Client: My target is a Roadblock/LAMTOR2 domain-containing protein from Pseudomonadota, possibly just one domain of it: MPVLQELMDLPGVYGAIEFSCTGELGETRGEIEPDFARILAQMCAANMAIYRMQATGWTQLTGQGGFLPERGFALMTLDHVLMGRDGQAVLAHRAQFDYDLAYRRFNAAIEANP

My starting binder is an antibody Fv: VH: QVQLTESGPGLVAPSQSLSITCTVSGFSLEDYSIHWVRQPPGKGLEWLVVIFPNGKAYYNSALKSRLSISKDNSKSQVFLKMNSLQTDDTAMYYCARSSFFDYWGQGTTLTVSS VL: DIELTQSPATLSVTPGDSVSLSCRASQSVRFSFHWYQQKSHESPRLLIKYATVRESGIPSRFSGSGSGTDFTLSINSVETEDFGMYFCQQFRSSSSTFGGGTKLEIK

A model of the two together, with the target as the first chain:
């Protein structure tokens, strides 16, 4: 996983967190109010768990693999992006966010050891 | 360009109230926290208060009974009020951006004197 | 509240010397810890954020290390422009505190 500051350097990112698979908040960077940061960690862990359950359902429905959320998720709203994977997430301004750069940054260790 | 500018009364009598304004430009108060920090002449820095983008504020526990902070996002202004001033409240008052204070205003001097 | 203790209070050096300034927190602040320089009659300037990350525009002779409770600011080959006050600061959760400062002065 990248050092959390490397995620903060992505275009448009204004906050970053580390979180456990059970939703415990780790390190934080940027302009995240403390109570919100704890809730965000819980929500990101829950998102990963929900997306894993959905991957099982899609596999059964389609007969196809490849739905596991190993590379993470992105929630795009009108003005904001939440992008995360197991262990780390960022909040960003949608207008400035570079999805391809962020994807590569989140997955640099996986890309180096396929 | 990111700028912060403090404005205040300069001289205030004991027992009166302080009201100072931080006017910001080059960024939105919807995206960044603003802190107030003071420095008595010849002394160190004392953190006073933060207001986060969502409007939630956290105060120095020793001073919280005398402090209040508010902001007007549309005017790009943050307002600090301090009640029951005493001579030891004489200091330079700064506003600063973000939890790591990457930008500071030039400060405004408050003298509390009879 | 988390207390930050800076040492030494005053550090007298000759330009060209390398120095280390220490700051200790009364409880862990993990990496939520920052260093500032303040010269006479100026606002403080951010040097190092998150214990180890040099702010843009800060010379490479400045570096930060540590985590948790023990933090160090290092200056390799002090220049005449480096004399002044240095403050450490933490903002782990919902409050912030500063250290008392270290004065770096010419010997």
């Amino acid at each position: 996983m990248p050092v959390l500051q490397e995620l903060m350097d992505l275009p448009g990112v204004y906050g970053a967190i580390e979180f456990s698979c059970t939703g415990e908040l780790g390190e934080t960077r940027g302009e995240i109010e403390p109570d919100f940061a704890r809730i965000l960690a819980q929500m990101c862990a829950a998102n990963m768990a929900i997306y894993r359950m959905q991957a099982t359902g899609w596999t059964q429905l389609t007969g196809q693999g490849g739905f596991l959320p190993e590379r993470g998720f992105a929630l795009m709203t009108l003005d904001h992006v939440l992008m995360g994977r197991d262990g780390q997430a960022v909040l960003a301004h949608r207008a400035q966010f570079d999805y391809d750069l962020a994807y590569r940054r989140f997955n640099a260790a996986i890309e180096a050891n396929p | 360009q990111v700028q912060l500018t403090e404005s205040g009364p300069g001289l205030v009598a004991p027992s009166q109230s302080l009201s100072i304004t931080c006017t910001v430009s080059g960024f939105s108060l919807e995206d960044y926290s603003i802190h107030w920090v003071r420095q008595p002449p010849g002394k160190g820095l004392e953190w006073l208060v933060v207001i986060f983008p969502n409007g939630k504020a956290y105060y120095n526990s020793a001073l919280k009974s005398r402090l209040s902070i508010s902001k007007d996002n549309s005017k790009s202004q943050v307002f600090l009020k301090m009640n029951s001033l005493q001579t030891d409240d004489t200091a330079m008052y700064y506003c600063a951006r973000s939890s790591f204070f990457d930008y500071w205003g030039q400060g405004t001097t408050l003298t509390v004197s009879s | 509240d988390i207390e930050l203790t800076q040492s030494p209070a005053t550090l007298s050096v000759t330009p060209g010397d390398s120095v280390s300034l220490s700051c200790r927190a009364s409880q862990s602040v993990r990496f939520s810890f920052h260093w500032y320089q303040q010269k006479s009659h100026e606002s403080p300037r951010l040097l190092i954020k998150y214990a180890t990350v040099r702010e843009s525009g800060i010379p490479s002779r400045f570096s930060g290390s540590g985590s948790g409770t023990d933090f160090t600011l290092s200056i390799n080959s002090v220049e005449t422009e480096d004399f002044g006050m240095y403050f450490c600061q933490q903002f782990r959760s919902s409050s912030s505190t500063f250290g008392g400062g270290t004065k770096l002065e010419i010997k």

Where do they meet?

Consultant: Mainly along target residues G26 to D35, which run from a strand through a loop into a helix. Numbering is sequential along each chain; H: and L: mark the binder's heavy and light chains, and target residues have no prefix. The site is acidic. The heavy chain surrounds E31 and covers E33, P34 and D35, while the light chain meets E27, R29 and, on a helix, Q5. Every structure and every verdict on binding here comes from prediction, not measurement.

Client: What does L:Y50Q do?

Consultant: L:Y50, in CDR-L2, lies against R29 and hydrogen-bonds to the G30 backbone. With glutamine, predicted binding is much weaker, and the starting design remains the incumbent, the best so far. The variant has no reliable placement on the target. Glutamine probably cannot reproduce the ring's broad surface and reach.

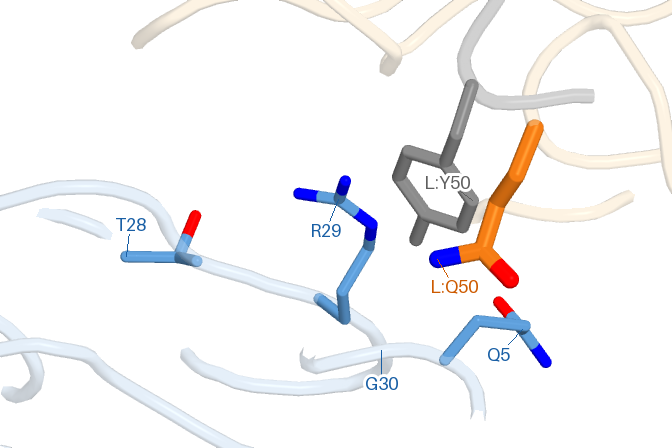
L:Y50Q beside Q5, T28, R29 and G30, with the old side chain gray, the new one orange and target residues blue. The close-ups each come from a single predicted structure, whose polar contacts are dashed; only those that persist from model to model count as bonds in the text.

Client: And H:D31H?

Consultant: H:D31, in CDR-H1, only grazes the target's E31 and H93. Predicted affinity is essentially unchanged, so the incumbent stays. The histidine rests against H93, but this peripheral contact seems to add little.

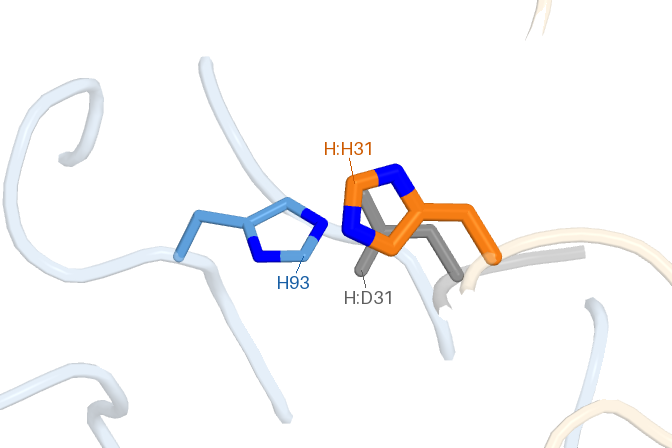
H:D31H next to the target's H93.

Client: How about L:V53Q?

Consultant: L:V53, in CDR-L2, touches Q5. The variant is about as likely to bind, by the model, and is not kept. Glutamine still meets Q5, which suggests room for a flexible side chain. Elsewhere, the hydrogen bonds from H:S98 to E31 and L:Y50 to G30 disappear, as does the L:R30 salt bridge to E27, at no evident net cost.

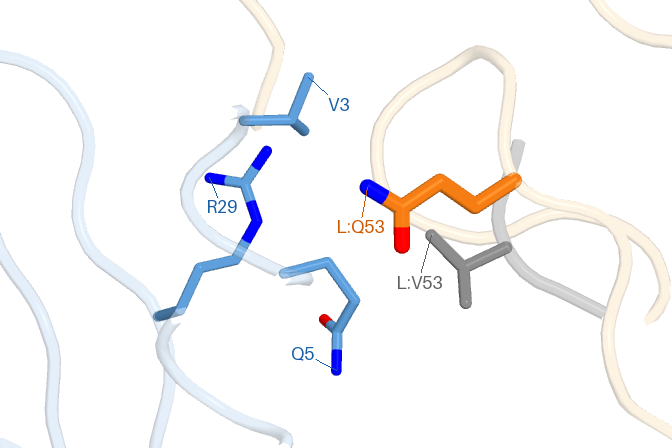
L:V53Q with the target's V3, Q5 and R29.

Client: What about L:V53F?

Consultant: This replaces the same valine against Q5. Predicted affinity decreases sharply, and the valine stays. No dependable complex emerges; a large, rigid ring may not fit where valine and glutamine do.

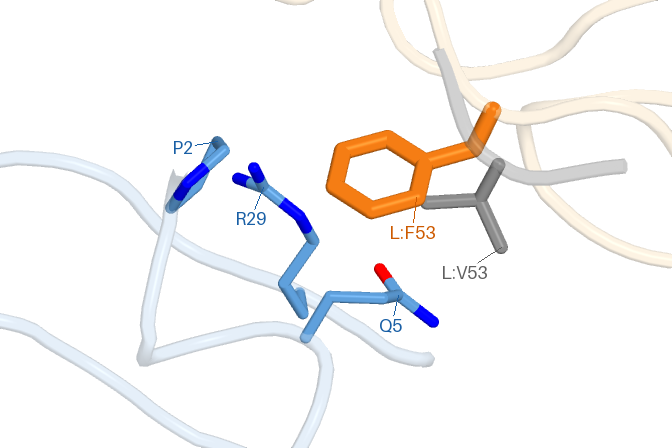
L:V53F with the target's P2, Q5 and R29.

Client: What happens with H:D31H/H:S98L?

Consultant: H:D31 brushes E31 and H93, while H:S98, in CDR-H3, hydrogen-bonds to E31. The pair is far less likely to bind, by the model, and is set aside. Its contacts are uncertain. Since the histidine alone is neutral, suspicion falls on leucine, which puts hydrocarbon in place of a hydroxyl beside a carboxylate.

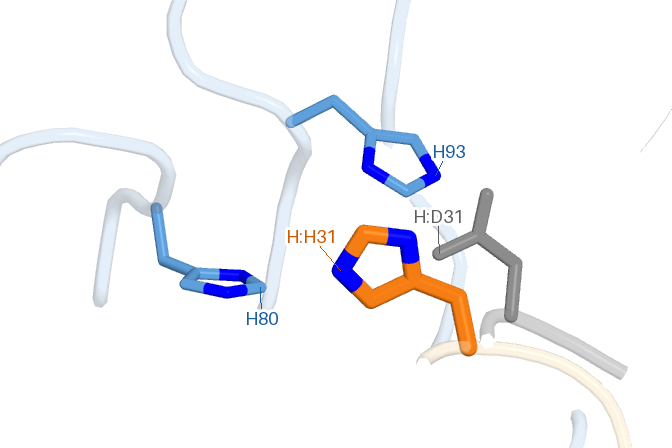
The H:D31H change near the target's H80 and H93.

Client: And H:D31Y?

Consultant: Again the aspartate has only glancing contact with E31 and H93. Predicted binding holds about level, leaving the incumbent in place. Tyrosine reaches H80 as well as H93, so extra contact at this edge does not appear to count for much.

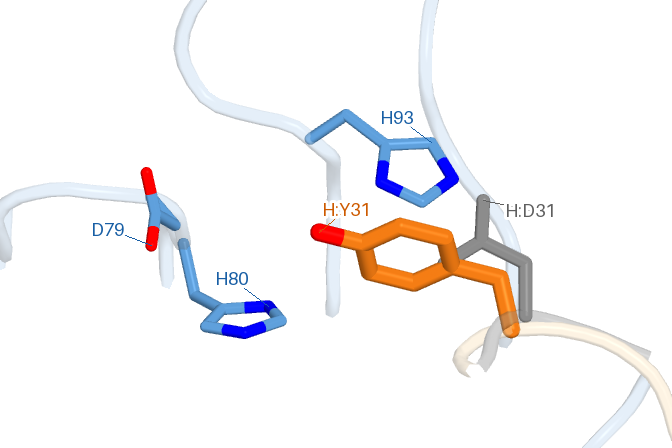
H:D31Y among the target's D79, H80 and H93.

Client: How does H:D31H/H:S99T fare?

Consultant: Alongside that lightly engaged aspartate, it changes H:S99 in CDR-H3, whose backbone hydrogen-bonds to E31. Predicted binding is stronger, and this variant becomes the incumbent. H:H31 lies against H93, and H:T99 keeps the bond to E31 while adding one to the G30 backbone. L:R30 shifts toward G26, giving up its packing and salt bridge with E27, and H:S98 loses its bond to E31. Histidine alone makes no difference, so threonine is the likely source of the gain, perhaps because its branched side chain holds the hydroxyl toward G30.

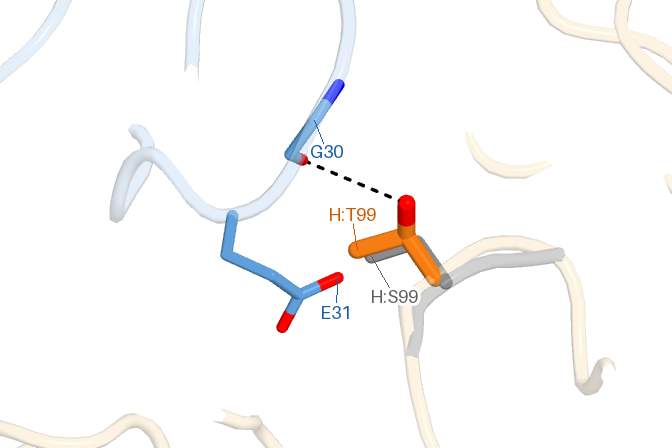
The H:S99T change beside the target's G30 and E31.

Client: What does H:S33I do?

Consultant: H:S33, in CDR-H1, hydrogen-bonds to E31 through both backbone and side chain. Predicted affinity decreases greatly against the new incumbent, so serine stays. Isoleucine keeps the backbone bond and touches E31, but has no hydroxyl to offer. H:T99 loses its bond to E31, L:R30 its bond to G26, and H:Y58 its contact with P34. The returning H:S98 bond and L:R30 salt bridge do not compensate. E31 apparently needs a small polar partner here.

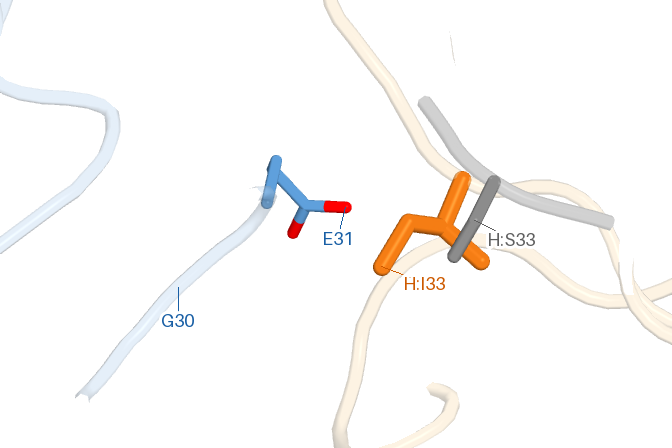
H:S33I with the target's G30 and E31.

Client: And L:F31N/L:Y50L?

Consultant: L:F31, in CDR-L1, rests on E27, and L:Y50 engages R29 and G30. By the model, this variant is much less likely to bind, and neither change is kept. It cannot be placed with confidence. Losing aromatic surface along the strand is a plausible cause, though the two effects cannot be separated.

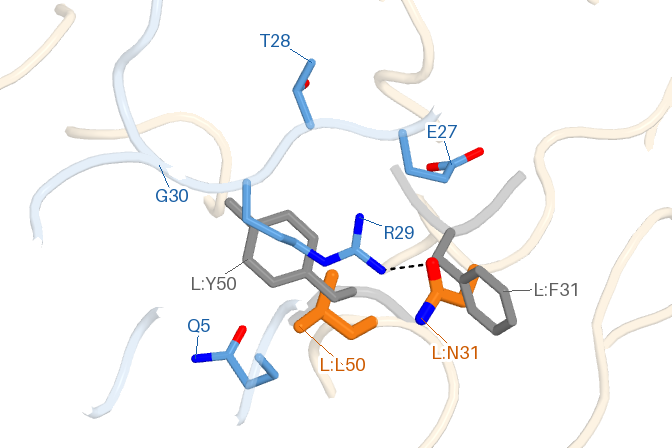
L:F31N/L:Y50L with the target's Q5 and E27 through G30.

Client: What about H:F52D?

Consultant: H:F52, in CDR-H2, spreads across I32, E33 and P34. Predicted binding is far weaker, so the incumbent stands. No convincing bound arrangement appears. Aspartate removes the ring and brings negative charge to an acidic stretch, and either could hurt.

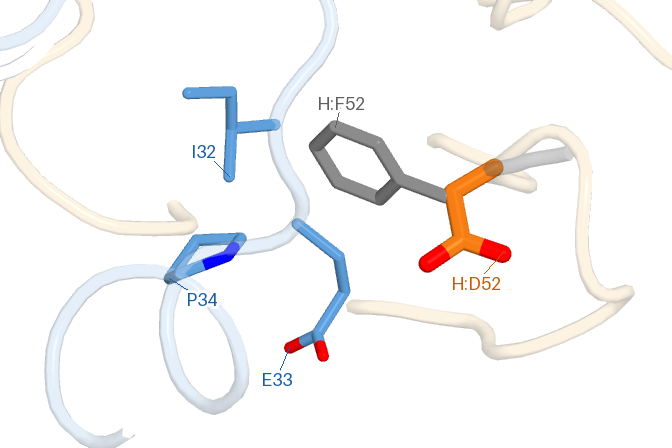
H:F52D, overlaid on the incumbent's pose, near I32, E33 and P34.

Client: How does H:Y58S/L:Y50F come out?

Consultant: H:Y58, in CDR-H2, hydrogen-bonds to E33 and lies against E33 and P34; L:Y50 covers R29 and bonds to G30. There is a large decrease in predicted affinity, and both tyrosines stay. The new contacts are unresolved. Serine gives up a ring and phenylalanine a hydroxyl, but this pair cannot tell us which loss matters more.

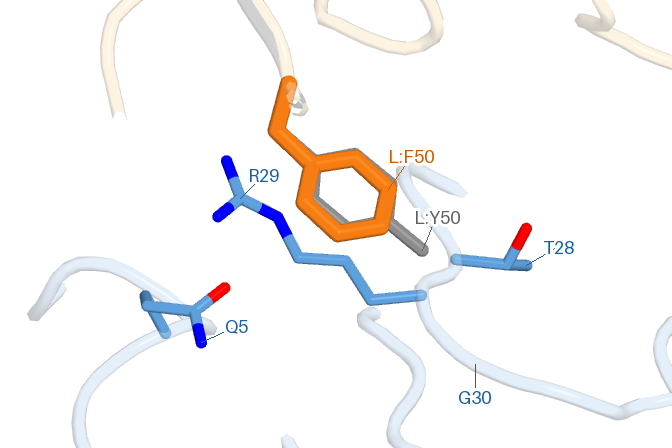
The L:Y50F change, overlaid on the incumbent's pose, near Q5, T28, R29 and G30.

Client: And H:S33Y/H:Y58I?

Consultant: The serine bonds to E31, and the tyrosine holds E33 and P34. Predicted binding is much weaker, and the variant is dropped. Without a trustworthy complex, I can only suggest that tyrosine crowds E31, that isoleucine misses the bond to E33, or both.

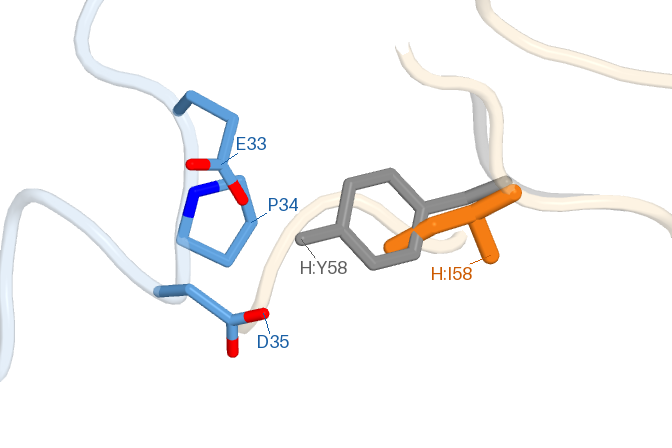
The H:Y58I change, overlaid on the incumbent's pose, near E33, P34 and D35.

Client: What does L:V53H give?

Consultant: It replaces the valine that meets Q5. The variant is less likely to bind, by the model, so valine is retained. Histidine still touches Q5, H:Y32 and H:S98 regain contact with E31, and L:R30 moves from G26 back against E27. Those contacts do not explain the decline, although histidine and phenylalanine together suggest that rings suit this position poorly.

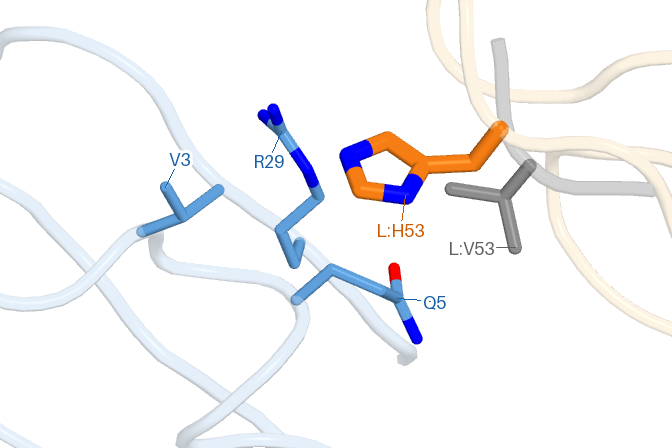
L:V53H with the target's V3, Q5 and R29.

Client: How about H:P53M?

Consultant: H:P53, in CDR-H2, has no consistent contact with the target. Predicted affinity increases, and the change joins H:D31H/H:S99T in the incumbent. Methionine reaches Y14 and E31. Its long, flexible side chain probably fills space that proline leaves empty, though removing proline may also relax the loop.

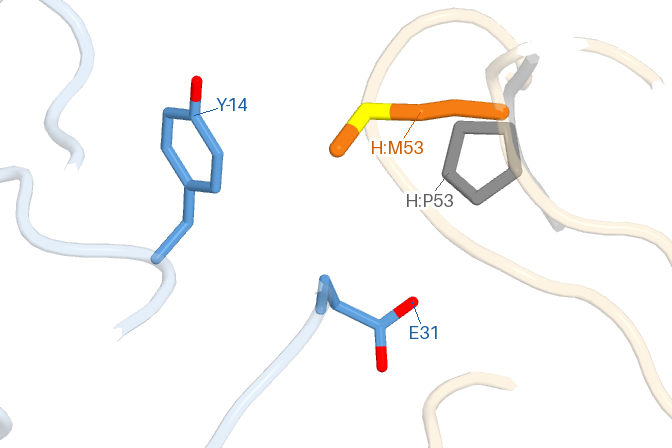
H:P53M with the target's Y14 and E31.

Client: And H:Y58R?

Consultant: In this incumbent, H:Y58 hydrogen-bonds to D35 as well as E33, and lies against E33 and P34. Arginine makes the design far less likely to bind, by the model, and is not adopted. No clear binding geometry results. Positive charge might seem a match for these acids, but the fit of the ring and its hydroxyl appears to matter more.

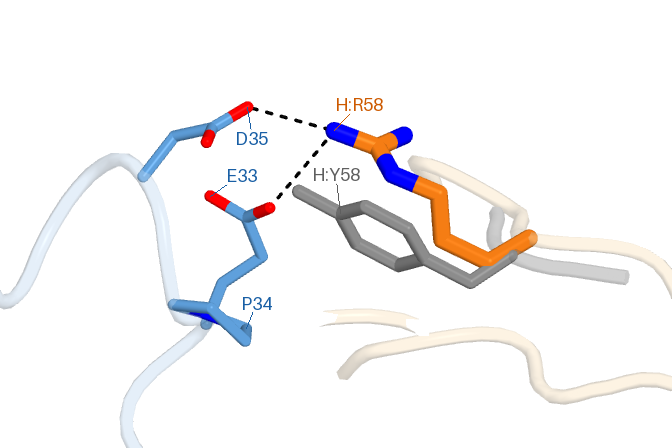
H:Y58R beside the target's E33, P34 and D35.

Client: What happens with H:F52G/L:Y50N?

Consultant: H:F52 covers I32 through P34, and L:Y50 meets R29 and G30. Predicted affinity decreases steeply, so the incumbent is unchanged. The variant's position on the target is uncertain. Each chain loses a ring, and the single changes at these positions suggest that both losses could contribute.

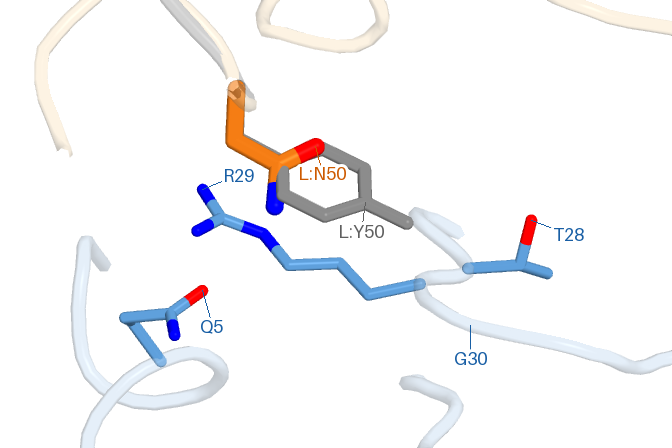
The L:Y50N change, overlaid on the incumbent's pose, near Q5, T28, R29 and G30.

Client: What about H:F52W?

Consultant: This replaces the same phenylalanine over I32, E33 and P34. Predicted binding is stronger, and the incumbent takes on the tryptophan. It preserves those contacts and extends to E31, although H:M53 no longer touches Y14. The broader ring probably covers the target loop more completely.

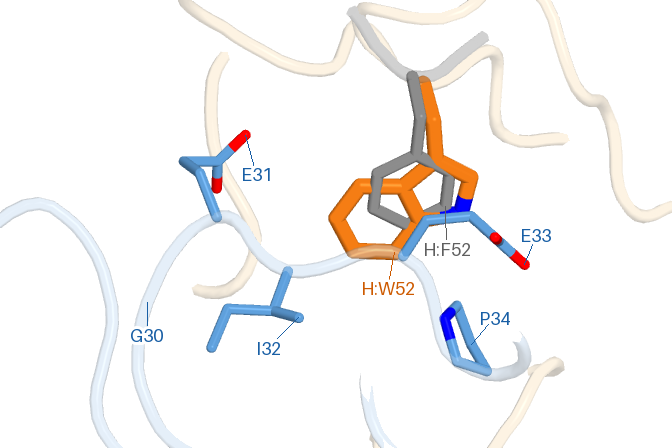
H:F52W along the target's G30 through P34.

Client: And H:S98L/L:F31K?

Consultant: In this incumbent, H:S98 again hydrogen-bonds to E31, and L:F31 rests on E27. Predicted affinity decreases, and neither change is kept. Leucine touches E31 without the hydrogen bond, while lysine only skims E27 and R29, forming no salt bridge. H:M53 regains Y14, but H:K56 and H:Y58 stop packing against E33. Either the lost hydroxyl or the lost ring could be responsible.

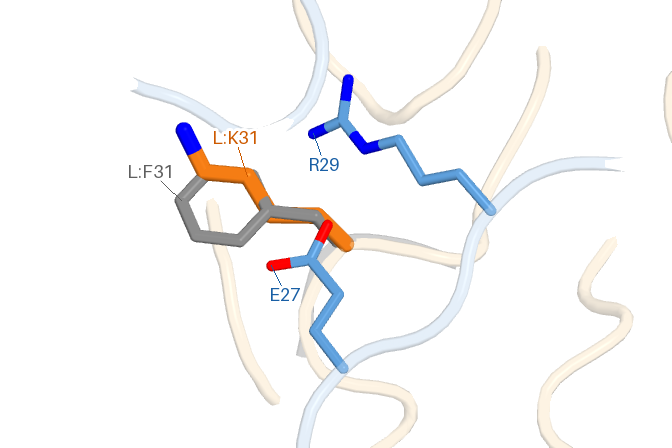
The L:F31K change near the target's E27 and R29.

Client: Which design is best overall?

Consultant: The one carrying H:D31H/H:F52W/H:P53M/H:S99T, with the light chain unchanged. Its predicted binding is much stronger than the starting design's, and its interface is modelled with confidence.

Its sequence is: VH: QVQLTESGPGLVAPSQSLSITCTVSGFSLEHYSIHWVRQPPGKGLEWLVVIWMNGKAYYNSALKSRLSISKDNSKSQVFLKMNSLQTDDTAMYYCARSTFFDYWGQGTTLTVSS VL: DIELTQSPATLSVTPGDSVSLSCRASQSVRFSFHWYQQKSHESPRLLIKYATVRESGIPSRFSGSGSGTDFTLSINSVETEDFGMYFCQQFRSSSSTFGGGTKLEIK

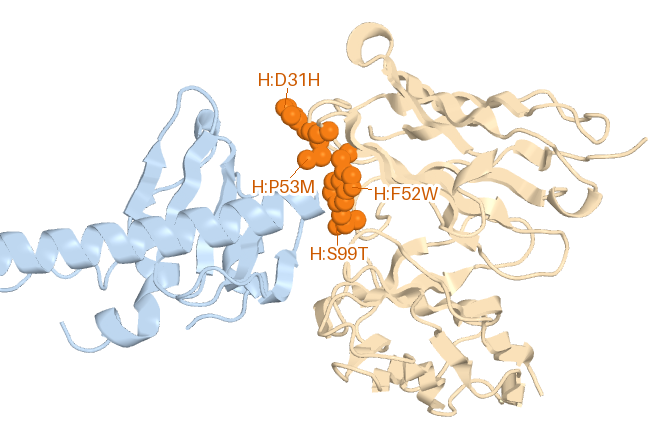
The whole final complex, with the target pale blue, the binder pale orange and side chains that differ from the start as orange spheres.

Client: So what does this target want from a binder?

Consultant: The predictions favor small hydroxyl-bearing residues around G30 and E31, namely H:S33, H:S98 and H:T99, with flexible, nonpolar H:M53 alongside. On either side they favor aromatics: a broad ring at H:W52 over E31 through P34, and tyrosines that both pack and hydrogen-bond, H:Y58 at E33 through D35 and L:Y50 at R29 and G30. L:F31 against E27, L:R30 at G26 and the H:K56 salt bridge to D35 also take part, though no variant isolates them. At the edge, H:31 accepts aspartate, histidine or tyrosine about equally.

The predictions argue against bulk at H:33 and probably H:98, rings at L:53, and removing the aromatics at H:52, H:58 or L:50. Although the site is acidic, they give no support to trading a well-placed ring for a positive charge.